A minibinder for the strands and loops of a DUF4440 protein

The DUF4440 domain-containing protein from Actinomycetota poses a problem of mixed chemistry. At the site considered here, strands bearing leucine, proline and tyrosine lie beside loops with glycines and aspartates. A partner must cover nonpolar surface while compensating any polar groups it removes from water. The structures described are computed, and all effects on binding are estimates drawn from them, with no test by experiment.

Target sequence: MISTTGDEVIDLEEQGWQALSSTPEAARRFYEHILDHTAVMLLPGGLVLDNRTAILDSLSGPPWSAYQLRDPQVLHPTNDTAIVTYEATAHRDDAPTYTALTSSVYVRRTDGWKLTFHQQTPR

Starting binder, 65 residues with three helices: MTKKEFKELYKKMKKLAKKYAKKHGLSEKQKKKLRKFVKDQAEFGFDLKQFRKYLKEFVKKLLKQ

Folding the sequences together gives this model.
């Protein structure tokens, strides 16, 4: 289960999954706020989304019904860089459970932490 | 989505991928990559509209190899 005590970027990952579990519009609003000016996502199926528009357009699909983030860990290579890793498990009602090892990289900007890289490796 | 609805969606994705494989004359090696692509996309939870878009892009990449 998730312990959210501590690092702000773990809370941001949780907020992202909460948004992805709400509505496509809520997901888009969250990622419009959190994405850095340059960002890359590597998603299942060898999908590479290497710009904000492509990433935001990918969020139009059906929301998750439930999710869990397990064993979150954070590395700070610098004071302005955070790497977050965890295992995500999620499903949409009775559809098969999706499980992935997940990583995100955040950079600190003048207006807060911004997501610059995200990758999911399905298990 | 129900288990039945997921199975129907996955079946539609596989059918569409097979259509593209025949249209473009994909090799057996390319077809194997395509089947993995389909499985990954379905399990991640893209809907059929998103899948059509990403399938076209994926096949274009396969043909450049």
């Amino acid at each position: 289960m998730i312990s959210t005590t501590g690092d702000e970027v773990i809370d941001l990952e949780e907020q992202g999954w909460q948004a992805l579990s709400s509505t496509p519009e809520a997901a888009r609003r969250f990622y419009e706020h959190i994405l850095d000016h340059t960002a890359v996502m590597l998603l299942p199926g060898g999908l590479v989304l290497d710009n904000r528009t492509a990433i935001l357009d990918s969020l139009s699909g059906p929301p998750w019904s439930a999710y869990q983030l397990r064993d979150p860990q954070v590395l700070h290579p610098t004071n302005d860089t955070a790497i977050v890793t965890y295992e995500a498990t999620a499903h949409r009602d009775d559809a098969p459970t999706y499980t992935a090892l997940t990583s995100s990289v955040y950079v600190r900007r003048t207006d807060g932490w911004k997501l610059t890289f995200h990758q999911q490796t399905p298990r | 989505m129900t288990k039945k609805e997921f199975k129907e969606l996955y079946k539609k994705m596989k059918k569409l991928a097979k259509k593209y494989a025949k249209k473009h004359g994909l090799s057996e090696k390319q077809k194997k990559k395509l089947r993995k692509f389909v499985k990954d996309q379905a399990e991640f939870g893209f809907d059929l509209k998103q899948f059509r878009k990403y399938l076209k892009e994926f096949v274009k990449k396969l043909l450049k190899q």

Each step introduces one or more mutations into the reference, the best design so far, which is initially the starting binder. Mutated positions always belong to the binder.

Step 1 changes Q to I at position 41 in helix 2, where the glutamine hydrogen-bonds to the backbone of target P44. The mutation is predicted to strengthen binding greatly, and the variant becomes the reference. I41 rests against target L47, and binder K3 gains a backbone hydrogen bond with target D94. Covering a leucine with a branched hydrocarbon probably repays more than the glutamine's bond, which must compete with water.

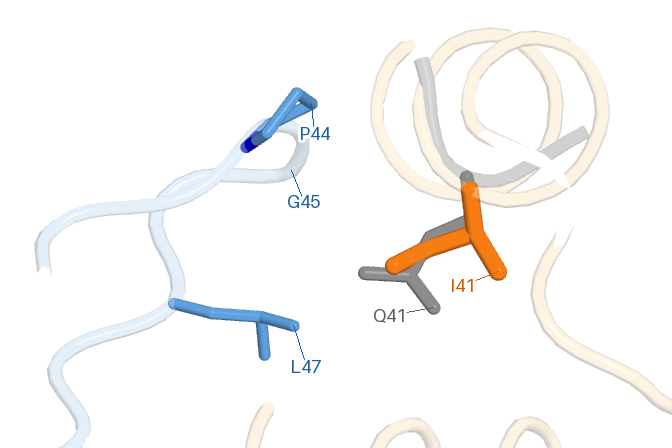
Q to I at position 41 near target P44, G45 and L47, with the old side chain gray, the new one orange and target residues blue. Only one of the repeated predictions is pictured each time, with dashes for its possible hydrogen bonds; a bond that most other predictions lack is treated as absent in the text.

Step 2 changes K to E at position 18, a helix 1 site with no lasting target contact. Predicted binding is essentially unchanged, and the reference stays. The glutamate finds no partner either, so the charge reversal is presumably too remote to matter.

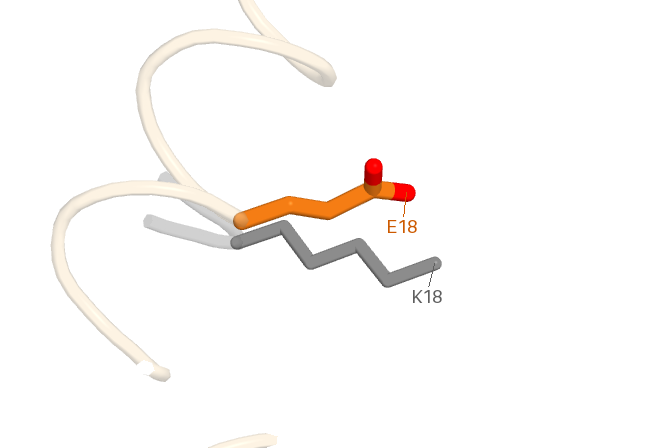
K to E at position 18, with no target residue near enough to draw.

Step 3 changes F to R at position 6 in helix 1, whose ring lies against target A95 and P96. This is predicted to weaken binding severely and is not kept. The binder can no longer be placed reliably. A likely cause is the loss of a ring suited to this small nonpolar patch, with nothing here to compensate.

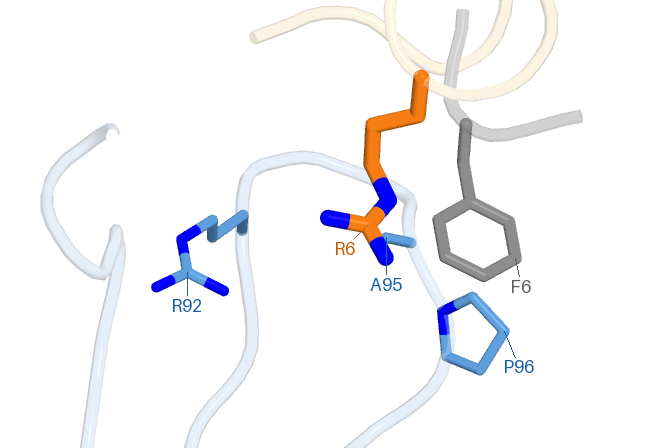
F to R at position 6, beside target R92, A95 and P96.

Step 4 combines M to K at position 1, D to H at position 40, G to Y at position 45 and Y to L at position 54. M1 makes backbone hydrogen bonds with target D93 and A95, and D40 lies against target P44 and G45. The binder's own G45 grazes target P62 and R92, while Y54 meets target L47. A large weakening of binding is predicted, and the set is discarded. With no dependable model of the complex, no one mutation can be blamed.

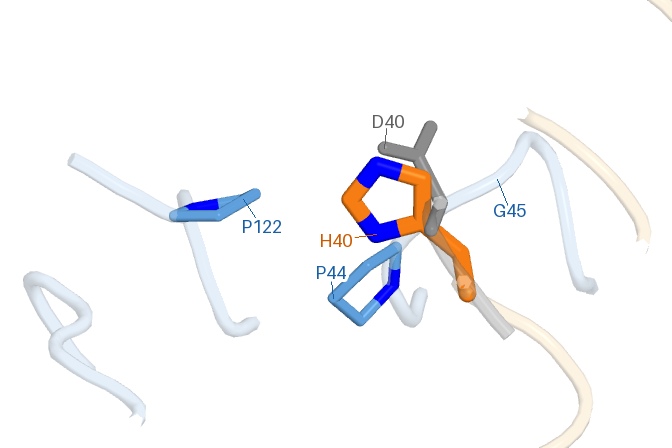
D to H at position 40, with target P44, G45 and P122.

Step 5 changes G to Q at position 45, in the loop after helix 2 that skims target P62 and R92. Binding is predicted to weaken sharply, so the glycine stays. Q45 hydrogen-bonds through its backbone to target R92 and also bonds to the backbone of target P96, but binder F37 leaves target G45 and binder D40 leaves target P44. The added bonds appear to come at the expense of the seating of helix 2.

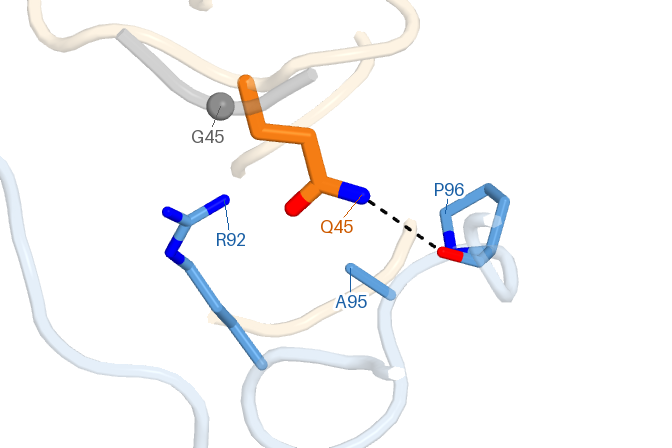
G to Q at position 45, near target R92, A95 and P96.

Step 6 joins M to W at position 1, F to M at position 6, E to W at position 43 and G to E at position 45. M1 and F6 engage the target loop from D93 to P96, E43 just reaches target Y98, and binder G45 sits lightly by target P62 and R92. Predicted binding stays about level, and the reference is retained. The binder shifts, bringing W1 against target P62, M6 against target P62 and R92, and W43 against target W64, T97 and Y98, while E45 has no steady partner. Binder K3 forms a salt bridge with target D94, and the backbone bond to target R92 passes from binder F44 to W43. Gains and losses seem to cancel.

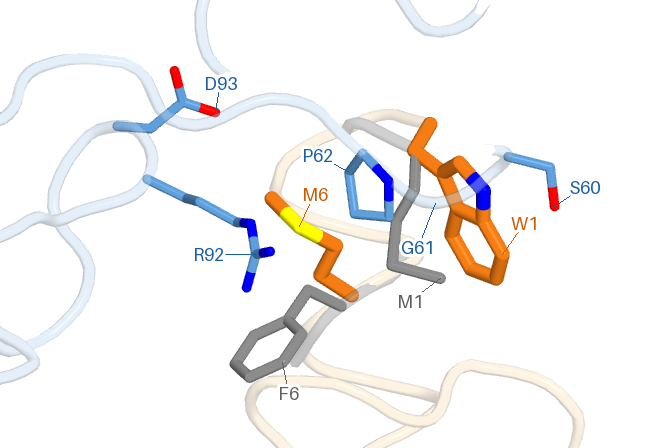
M to W at position 1 and F to M at position 6 near target P62, R92 and D93, with the old binder overlaid on the new pose.

Step 7 changes F to Y at position 6, over target A95 and P96. No appreciable change in binding is predicted, and phenylalanine remains. Tyrosine covers the same two residues, although binder K3 loses its bond to target D94. The ring probably does the work in both, with little help from the hydroxyl.

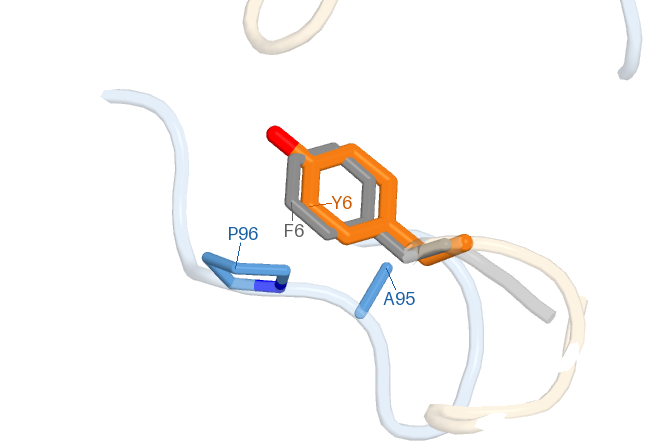
F to Y at position 6, with target A95 and P96.

Step 8 brings together D to Y at position 40, G to Y at position 45, Q to D at position 50 and F to L at position 58. Beforehand, D40 contacts target P44 and G45, and Q50 bonds to the backbone of target S58. Binder G45 brushes target P62 and R92, as F58 does target G45. The combination is predicted to weaken binding greatly and is dropped. No trustworthy arrangement emerges. As in step 4, rings at positions 40 and 45 may crowd the interface, but neither is tested alone.

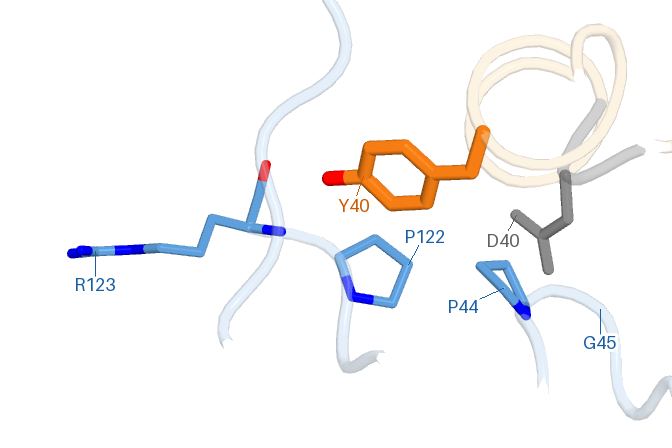
D to Y at position 40, near target P44, G45, P122 and R123.

Step 9 makes T to Y at position 2, F to V at position 37, D to Y at position 47 and Q to N at position 50. T2 is at the fringe of target D94 and A95, and D47 at that of target S60 to P62. F37 covers target G45, and Q50 bonds to the target S58 backbone. Much weaker binding is predicted, leaving the reference in place. The binder's placement is uncertain. Shortening two contacting side chains could be responsible, as could adding two bulky ones.

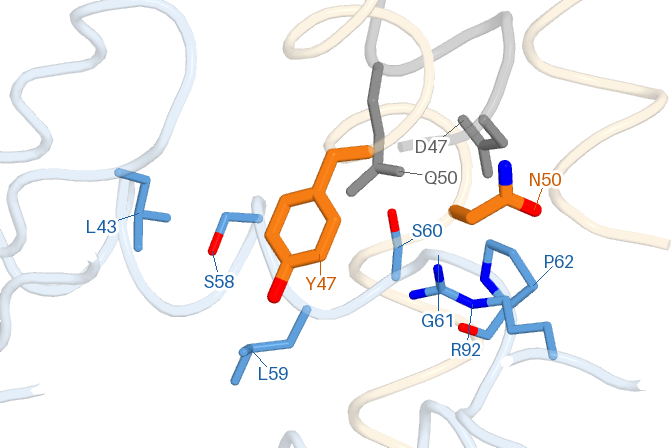
Q to N at position 50 and D to Y at position 47, laid onto the earlier pose near target S58 to P62.

Step 10 changes only G to E at position 45, at the edge of target P62 and R92. It is predicted to weaken binding markedly and is set aside. The binder adopts a different orientation, with E45 against target L47. Glycine's small size or backbone freedom may support the original fit. The same glutamate is tolerated in step 6, but with other mutations and a shifted binder.

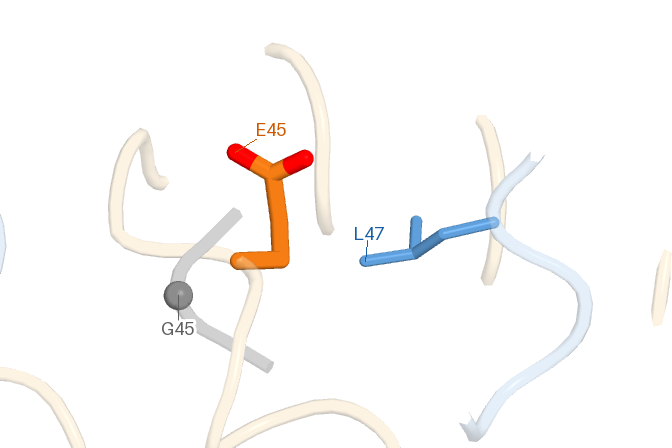
G to E at position 45 beside target L47, with the old binder overlaid on the new pose.

Step 11 changes D to E at position 40, where the aspartate lies against target P44 and G45. This is predicted to strengthen binding, and E40 joins I41 in the reference. Glutamate keeps both contacts and adds a hydrogen bond to the backbone of target G45, while binder Q50 gains one to target S60. The extra methylene probably lets the same charged group reach a backbone partner.

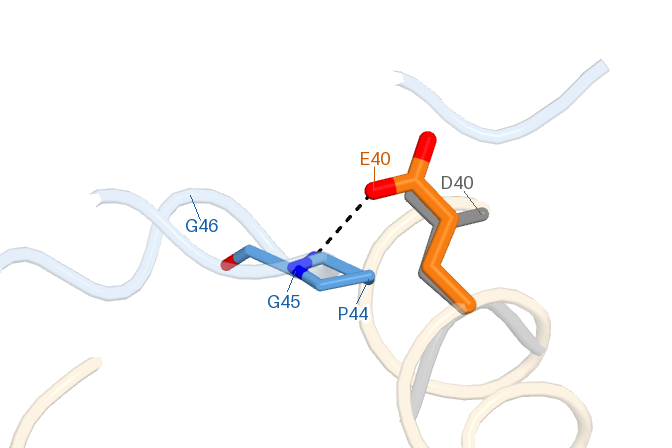
D to E at position 40, with target P44, G45 and G46.

Step 12 combines F to Q at position 37, E to A at position 40, F to I at position 44 and F to L at position 46. F37 and E40 both engage target G45, F46 touches target L47, and F44 nestles among target L43, P44 and Y98. Predicted binding weakens drastically, and none of the mutations is kept. The complex has no reliable geometry, plausibly because three rings and a hydrogen-bonding side chain leave the center of the interface at once.

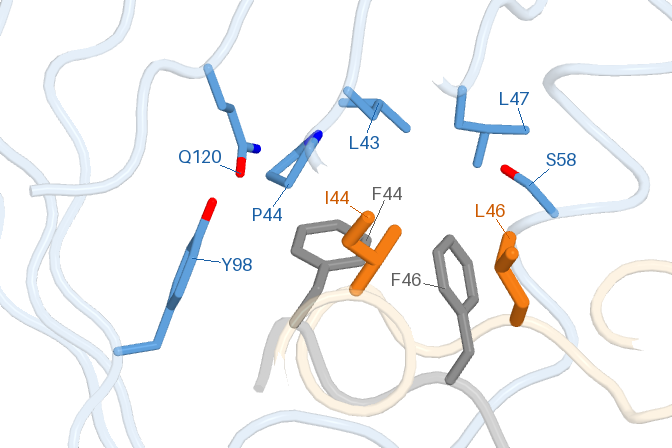
F to I at position 44 and F to L at position 46, near target L43, P44, L47 and Y98.

Step 13 changes Y to F at position 54, the helix 3 ring that meets target L47. Removing the hydroxyl is predicted to weaken binding, so the reference is unchanged. F54 nevertheless touches both target L47 and L49, binder M1 reaches target R92, and binder Q50 bonds to the backbone of target D57. These contacts do not explain the loss.

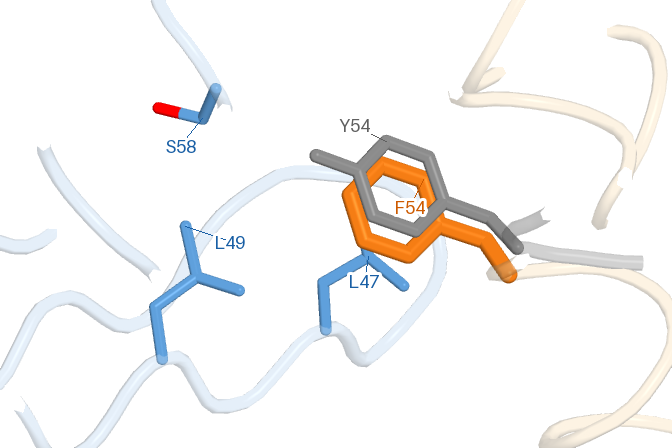
Y to F at position 54, with target L47, L49 and S58.

Step 14 repeats F to R at position 6, replacing the ring on target A95 and P96 in a reference that now carries E40. Binding is again predicted to weaken greatly, and the variant is rejected. R6 retains only target A95, binder M1 loses its hold on that residue, and binder I41 parts from target L47. The disturbance thus seems to spread to helix 2.

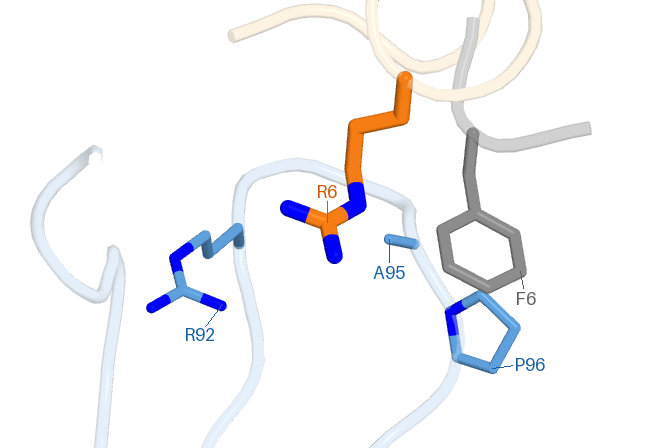
F to R at position 6, near target R92, A95 and P96.

Step 15 changes F to Y at position 44, which contacts target L43, P44 and Y98 and bonds through its backbone to target R92. The predicted effect is negligible, and the reference stands. Tyrosine preserves all these contacts, suggesting that the site accommodates the hydroxyl without rewarding it.

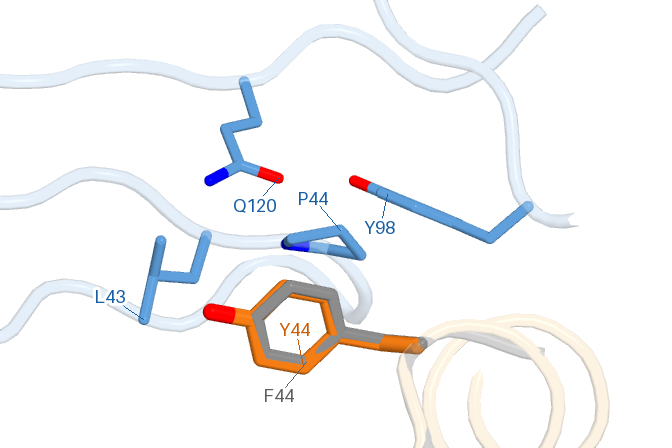
F to Y at position 44, among target L43, P44, Y98 and Q120.

Step 16 combines F to R at position 6, F to Y at position 44, F to P at position 46 and Y to F at position 54. F6 covers target A95 and P96, F44 meets target L43, P44 and Y98, and both F46 and Y54 touch target L47. Together the mutations are predicted to strengthen binding, and all four enter the reference. R6 now lies along target A95 and P96 and forms a salt bridge with target D94. Y44 exchanges target L43 for target W64, P46 only grazes target P62, and F54 spans target L43, L47 and S58. Binder F37 gains target L47, I41 gains target P44, and the backbone of binder G45 bonds to target R92, while M1 releases target D93 and A95.

Alone, R6 and F54 are predicted to weaken binding and Y44 to leave it unchanged. Proline may reshape the loop and vacate room for neighboring rings, but it is never tested separately, so the gain belongs to the combination.

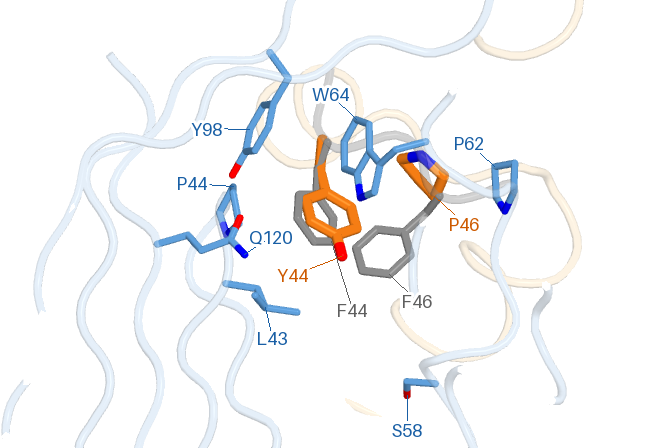
F to Y at position 44 and F to P at position 46, near target L43, P44, P62, W64 and Y98.

This variant is the best design overall. It carries R6, E40, I41, Y44, P46 and F54, and is predicted to bind far more strongly than the starting binder, through a confidently modeled interface.

Final sequence: MTKKERKELYKKMKKLAKKYAKKHGLSEKQKKKLRKFVKEIAEYGPDLKQFRKFLKEFVKKLLKQ

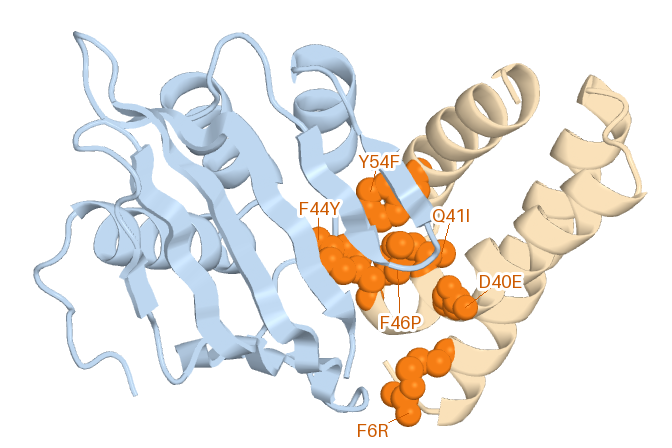
The final complex, with the target pale blue, the binder pale orange and side chains that differ from the start as orange spheres.

For this target, the predictions favor a nonpolar center laid over target L43 to L47. It is built from a branched hydrocarbon at binder position 41 and aromatic rings at 37, 44, 54 and 58, with either phenylalanine or tyrosine at 44 beside target Y98. Glutamate is preferred to aspartate at position 40, although its added hydrogen bond is absent from the final model.

Polar contacts surround that center. The backbone at binder positions 44 and 45 engages target R92, Q50 and K53 bond to the target stretch from D57 to S60, and K61 pairs with target D50. Position 6 needs to cover target A95 and P96, either with a ring or, given the accompanying mutations of step 16, with an arginine that also reaches target D94. The predictions disfavor replacing binder G45 on its own, stripping several central rings at once, and introducing R6 or F54 in isolation.